Substitutions in an antibody Fv designed against a Lachnospiraceae HPr family phosphocarrier protein

Target, the HPr family phosphocarrier protein: MRKEVKVSLGCKSQIVQFINMNSKSSCEIDVQDGHSYIDGKSIVGLLSLNLFKPLDVTVIGDDKKITDLIDSYGSHQLLIG

Starting antibody Fv: VH: QVQLQESGPGLVKPSETLSLTCTVSGFSIDEHFLHWVRQAPGKGLEWLGVILGDLFTIYNTPFTSRLTISVDTSKNQFSLKLSSVTAADTAVYYCARTNENGMPHWGQGTLVTVSS VL: EIVLTQSPDFQSVTPKEKVTITCRASQSINSYLHWYQQKPDQSPKLLIKHASTLVSGIPSRFSGSGSGTDFTLTINSLEAEDAATYYCQQTEGSLLTFGQGTKLEIK

Here is the predicted structure of the unmutated complex.
Amino acid sequence: MRKEVKVSLGCKSQIVQFINMNSKSSCEIDVQDGHSYIDGKSIVGLLSLNLFKPLDVTVIGDDKKITDLIDSYGSHQLLIG
Amino acid sequence: QVQLQESGPGLVKPSETLSLTCTVSGFSIDEHFLHWVRQAPGKGLEWLGVILGDLFTIYNTPFTSRLTISVDTSKNQFSLKLSSVTAADTAVYYCARTNENGMPHWGQGTLVTVSS
Amino acid sequence: EIVLTQSPDFQSVTPKEKVTITCRASQSINSYLHWYQQKPDQSPKLLIKHASTLVSGIPSRFSGSGSGTDFTLTINSLEAEDAATYYCQQTEGSLLTFGQGTKLEIK
């Protein structure tokens, strides 16, 4: 199962929260800026992306775990649209 | 209130290092993307680079060998050092804060003249 | 490098007129283009974010449109205080760039 969302990471705390939520999840998370994509559990990878625009995030895993992770993005006000 | 204020010498001699400080208030300095932008007299805006705390720094391609941007959280300051300056580096220098929504916060700018 | 080319470089305008300024990108930047106003001896002021979203506190006579490579800033019913230089800026690339500027003067 997979779901795509857009995420905004506008400051250091949002970047850290995103990585922490992703690292605690068993889902596979792919993040891309339209040019490159990286593992959403990698802080080094994430910092190589263009953070001055919204990022495309693909979450892959079990339906409940996908829903739980995306709900966490929403409660931390990371979701766009 | 989010505020940014540039400071530094107004005159720098050719071949020396231009050094500027931006003092911030109303926000945690290591939390936000902080930029330097300059504007030569009568010319347009030129982006120099960005820093986010101790996580990363990006410099615009023409400046990668001469430019250093750094943060001092204890002083609520981030700085610009531009080495080996020439008259072409004469400009108003701005510090600015952004996220994915453009640059909503700018300092007032400081003129630096490179002259013998 | 993403190059932004504005048109015109300069325009002399009459109050109450509609003014249109264009910004063309050298490659697609989707909608990640922002517009700034800079009055003499002032820092730039963000007007429009993401091509068309008016920033809070900016007069409604300002609007933006476009996507991809072609973008437009429109001032409906120009006021004297709108005499300034206008810049577009993109954030699609990680190396940020500005257009060369469009200067508006009042006749």

The site combined target loop residues Ser8, Gly10, Cys11, His35 and Asn50 to Pro54 with helical residues Lys12, Ser13 and Leu47. The heavy chain covered the region around target Lys12, the light chain faced target Asn50 and Lys53, and both met at target Phe52. Numbering is sequential along each chain. All structures were modelled, and each outcome came from comparing predicted interfaces rather than from measurement.

The first candidate changed heavy-chain glutamate 31 to leucine and heavy-chain leucine 55 to glutamine, and was a large predicted loss. In CDR-H1, Glu31 had hydrogen-bonded to target Lys12 and Ser13, while Leu55 in CDR-H2 had rested against target Lys12 and Leu47. The altered antibody could not be placed reliably, and neither substitution could be blamed alone.

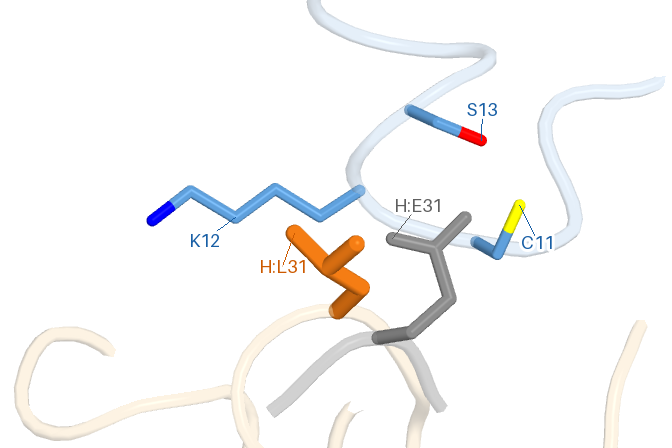
Heavy-chain glutamate 31 (gray) to leucine (orange), with target Cys11, Lys12 and Ser13 (blue). Only one of the repeated predictions is pictured each time, with dashes for its possible hydrogen bonds; the description keeps to bonds found in a majority of the models.

Changing heavy-chain leucine 52 to tyrosine was predicted to be very harmful. This CDR-H2 leucine had lain against target Lys12. The larger ring may not have fitted there, although no dependable model of the complex emerged to show this.

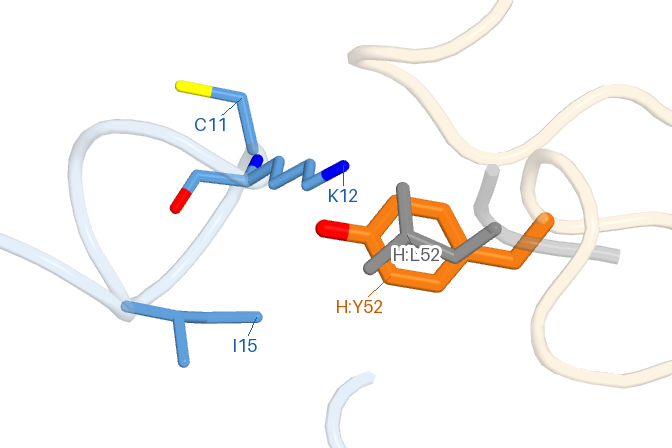
Heavy-chain leucine 52 to tyrosine, with target Cys11, Lys12 and Ile15.

Light-chain glycine 93 to serine came out ahead in the prediction and was carried forward. The CDR-L3 glycine's backbone hydrogen bond to target Asn50 gave way to a marginal contact, but neighbouring light-chain Ser94 now reached target Phe52. A small adjustment of the loop toward that ring may explain the gain.

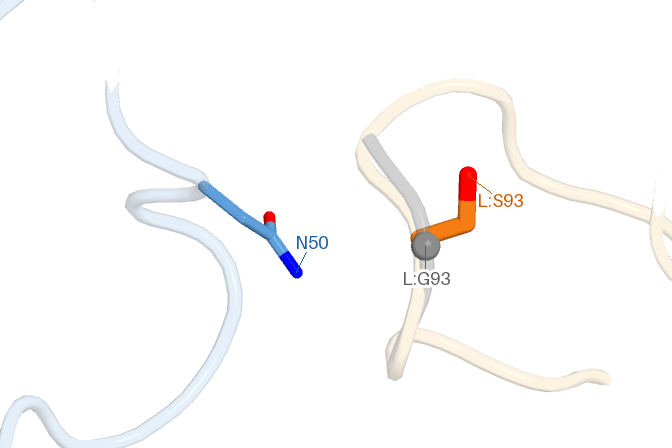
Light-chain glycine 93 to serine, with target Asn50.

With heavy-chain phenylalanine 33 changed to leucine, computed binding went down. The CDR-H1 ring had spanned target Gly10, Leu51 and Phe52, whereas leucine reached only Phe52, and heavy-chain Leu52 lost touch with target Lys12. This patch seemed to need a broad nonpolar face.

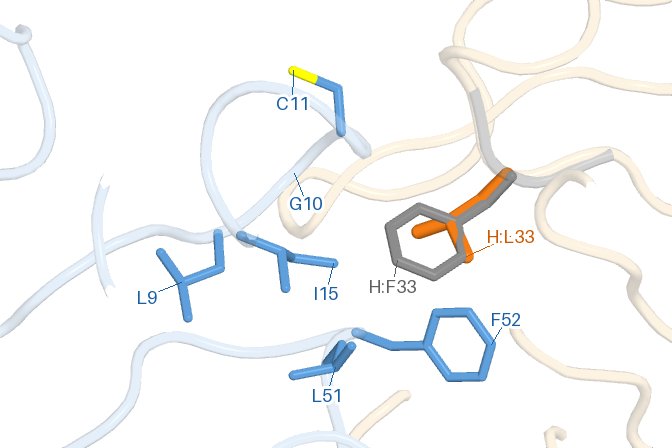
Heavy-chain phenylalanine 33 to leucine, with target Gly10, Leu51 and Phe52.

Pairing heavy-chain glutamate 31 to aspartate with heavy-chain asparagine 99 to methionine was predicted to be harmless but no better, and was not kept. The shorter acid preserved the hydrogen bonds to target Lys12 and Ser13. Asn99 in CDR-H3 had only grazed target Gly10, so little was apparently lost when methionine found no lasting contact.

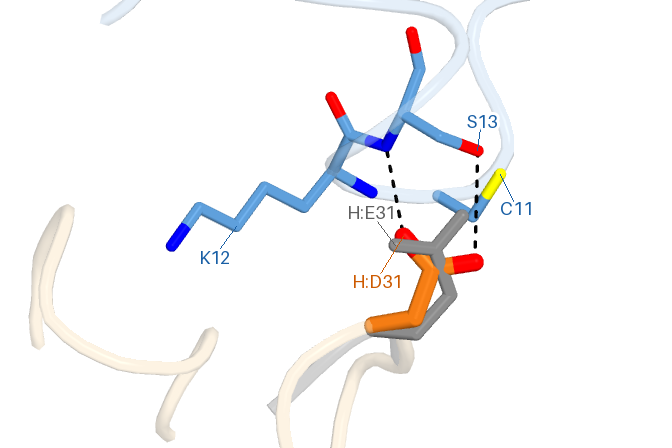
Heavy-chain glutamate 31 to aspartate, with target Cys11, Lys12 and Ser13.

Heavy-chain glutamate 31 to isoleucine was a predicted loss. The backbone hydrogen bond with target Lys12 survived, but those to target Ser13 disappeared, as expected of a hydrocarbon side chain. Heavy-chain Leu52 also parted from target Lys12.

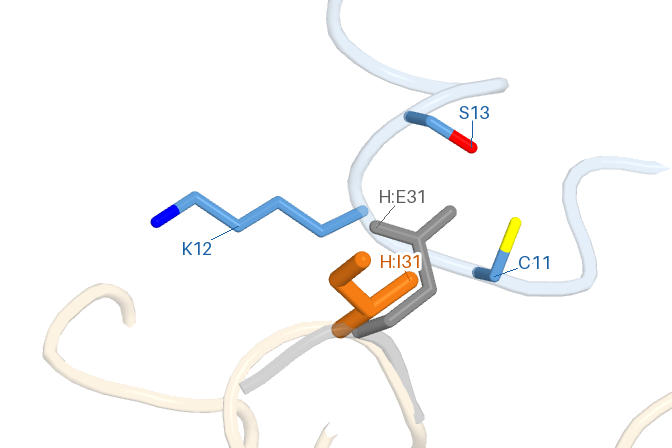
Heavy-chain glutamate 31 to isoleucine, with target Cys11, Lys12 and Ser13.

Changing heavy-chain histidine 35 to glutamine left computed binding about the same, and histidine stayed. Its ring had leaned on target Phe52, which glutamine only brushed, suggesting that this particular contact contributed little.

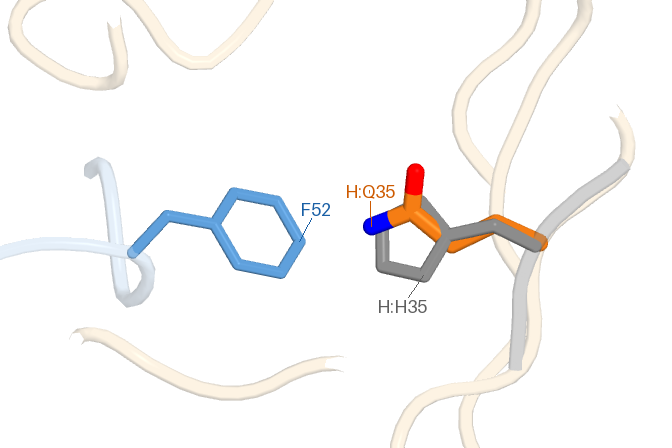
Heavy-chain histidine 35 to glutamine, with target Phe52.

The candidate carrying heavy-chain glutamate 31 to glutamine was expected to be a weaker binder. It still bonded to the backbone of target Lys12 and Ser13, but lost the bond to the Ser13 side chain and the contact with target Cys11. Heavy-chain Leu52 again left target Lys12. Because glutamine is nearly the size of glutamate, the charged carboxylate, a better hydrogen-bond acceptor, probably mattered more than length.

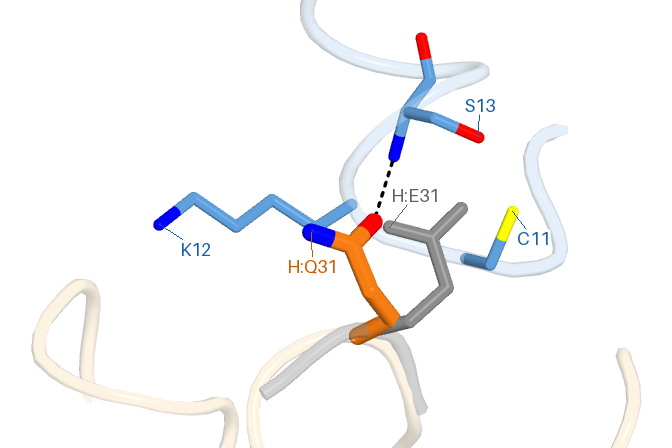
Heavy-chain glutamate 31 to glutamine, with target Cys11, Lys12 and Ser13.

Light-chain tyrosine 32 to arginine came out behind in the prediction. The CDR-L1 tyrosine had covered target Lys53 and Pro54, while arginine met only Lys53, probably with repulsion between their positive charges. Light-chain His50 also lost target Pro54, and light-chain Thr91 lost its hydrogen bond and packing with target Phe52.

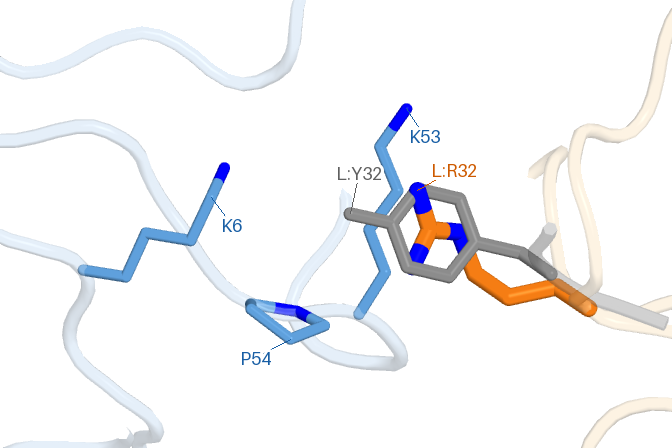
Light-chain tyrosine 32 to arginine, with target Lys6, Lys53 and Pro54.

When light-chain glutamate 92 was changed to tyrosine, computed binding fell sharply. In the best design so far, this CDR-L3 glutamate formed a salt bridge with target Lys53 and a hydrogen bond to target His35. Tyrosine lay against both and kept the backbone bond to target Asn50, while light-chain His50 lost target Pro54. Packing apparently could not replace the polar pairing.

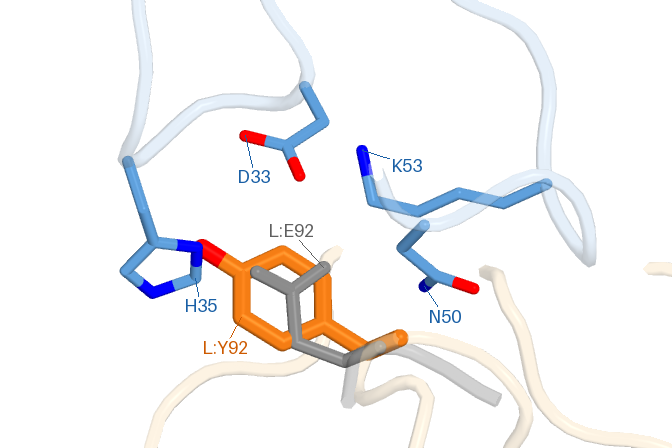
Light-chain glutamate 92 to tyrosine, with target Asp33, His35, Asn50 and Lys53.

Heavy-chain phenylalanine 56 to leucine was predicted to be helpful and joined light-chain Ser93 in the best design so far. The CDR-H2 ring had touched target Leu47 and Leu51. Leucine scarcely reached Leu47, and heavy-chain Leu55 lost that contact too, so the contacts did not explain the gain.

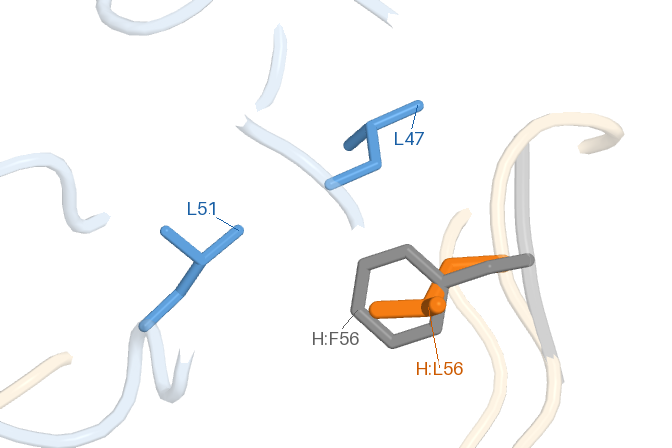
Heavy-chain phenylalanine 56 to leucine, with target Leu47 and Leu51.

Heavy-chain glutamate 100 to proline came out level in the prediction and was not adopted. This CDR-H3 position gave up a hydrogen bond to target Ser8 and packing against Ser8 and Lys53, meeting target Gly10 instead. Light-chain His50 also lost target Pro54. The glutamate's interactions therefore appeared replaceable.

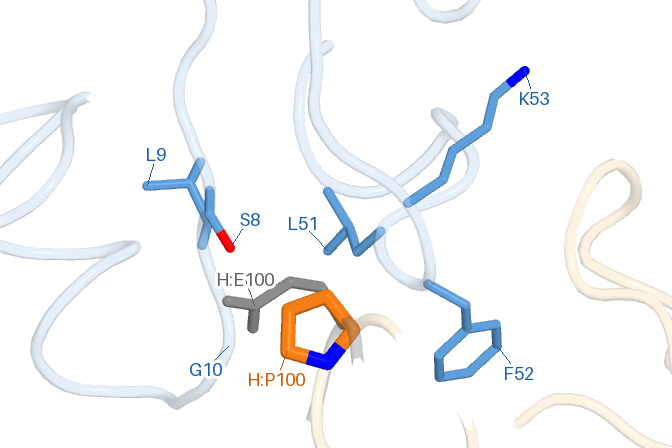
Heavy-chain glutamate 100 to proline, with target Ser8, Gly10 and Lys53.

Together, heavy-chain glutamate 31 to serine and light-chain tyrosine 32 to leucine gave a predicted loss. Serine retained only the backbone bond with target Lys12, and leucine touched target Lys53 but not Pro54. Light-chain Glu92 stopped packing against target Lys53, although heavy-chain His32 gained target Cys11. Either substitution could have been responsible.

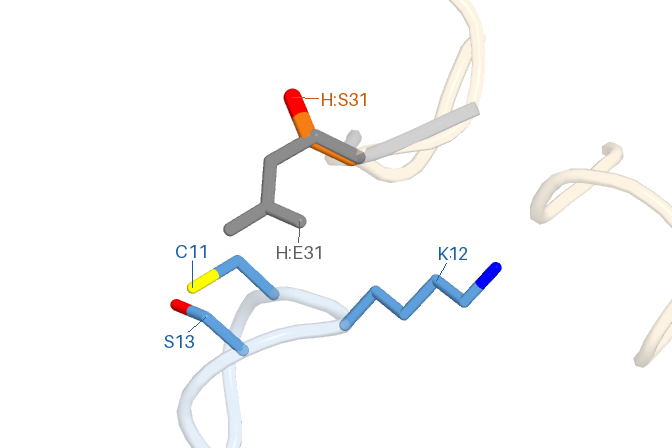
Heavy-chain glutamate 31 to serine, with target Cys11, Lys12 and Ser13.

With heavy-chain isoleucine 29 to alanine and heavy-chain glutamate 100 to valine, computed binding went up, and both were kept. Position 29 in CDR-H1 had no consistent target contact before or after. Valine lost the hydrogen bond to target Ser8 but nestled against Ser8, Lys53 and now Phe52. Heavy-chain His32 gained target Cys11, and heavy-chain Leu55 regained target Leu47. A compact nonpolar group may suit the edge of target Phe52, but neither substitution was tested alone.

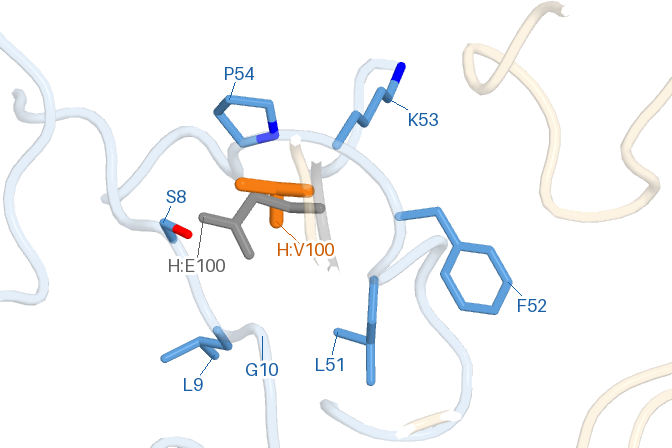
Heavy-chain glutamate 100 to valine, with target Ser8, Phe52 and Lys53.

On its own, heavy-chain glutamate 31 to aspartate was predicted to be neutral, and glutamate remained. Aspartate packed only against target Cys11 yet held the hydrogen bonds to target Lys12 and Ser13, supporting the idea that either acid served here.

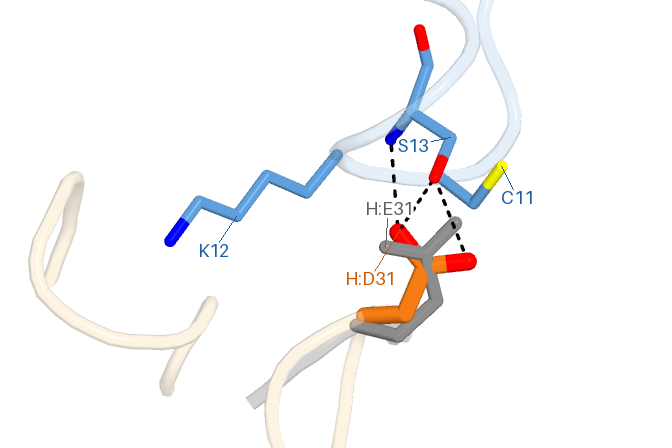
Heavy-chain glutamate 31 to aspartate, with target Cys11, Lys12 and Ser13.

A candidate combining heavy-chain glutamate 31 to valine with light-chain threonine 91 to asparagine was expected to bind more weakly. Valine lost the hydrogen bonds to target Ser13, and heavy-chain Val100 slipped from target Ser8 and Phe52. In CDR-L3, asparagine reproduced threonine's contacts with target Asn50 and Phe52. Removing the acid was thus the likelier cause, though the pairing left this unproven.

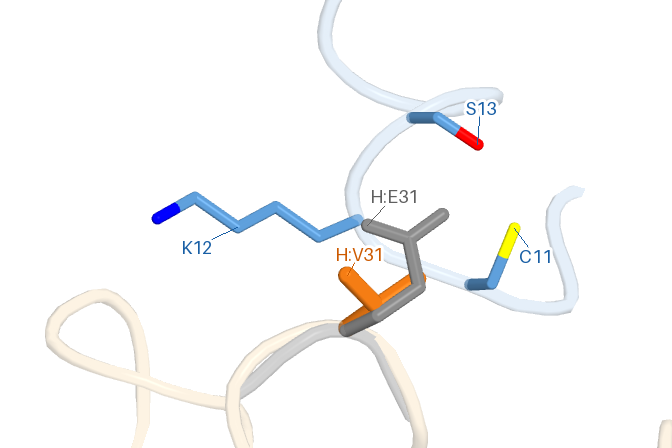
Heavy-chain glutamate 31 to valine, with target Cys11, Lys12 and Ser13.

The best design overall carried heavy-chain Ala29, Leu56 and Val100 with light-chain Ser93. It came out far ahead of the start in the prediction, with a confidently modelled interface.

Its sequence: VH: QVQLQESGPGLVKPSETLSLTCTVSGFSADEHFLHWVRQAPGKGLEWLGVILGDLLTIYNTPFTSRLTISVDTSKNQFSLKLSSVTAADTAVYYCARTNVNGMPHWGQGTLVTVSS VL: EIVLTQSPDFQSVTPKEKVTITCRASQSINSYLHWYQQKPDQSPKLLIKHASTLVSGIPSRFSGSGSGTDFTLTINSLEAEDAATYYCQQTESSLLTFGQGTKLEIK

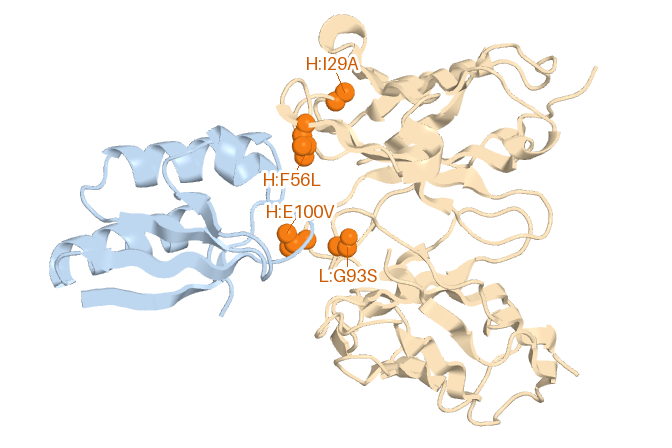
The final complex, with the target pale blue, the binder pale orange and the side chains that differ from the start as orange spheres.

Overall, the predictions favored acidic contacts flanking a nonpolar centre. They called for glutamate or aspartate at heavy-chain 31 to hydrogen-bond with target Ser13, and glutamate at light-chain 92 to pair with target Lys53 and His35. Aromatic rings were preferred at heavy-chain 33, across target Gly10, Leu51 and Phe52, and at light-chain 32, over target Lys53 and Pro54. Serine suited light-chain 93, leucine suited heavy-chain 52 and 56, and heavy-chain Val100 did well alongside Ala29. The changes to avoid, as modelled, were removing either acid, shrinking heavy-chain Phe33, putting a bulky ring at heavy-chain 52, and placing positive charge beside target Lys53.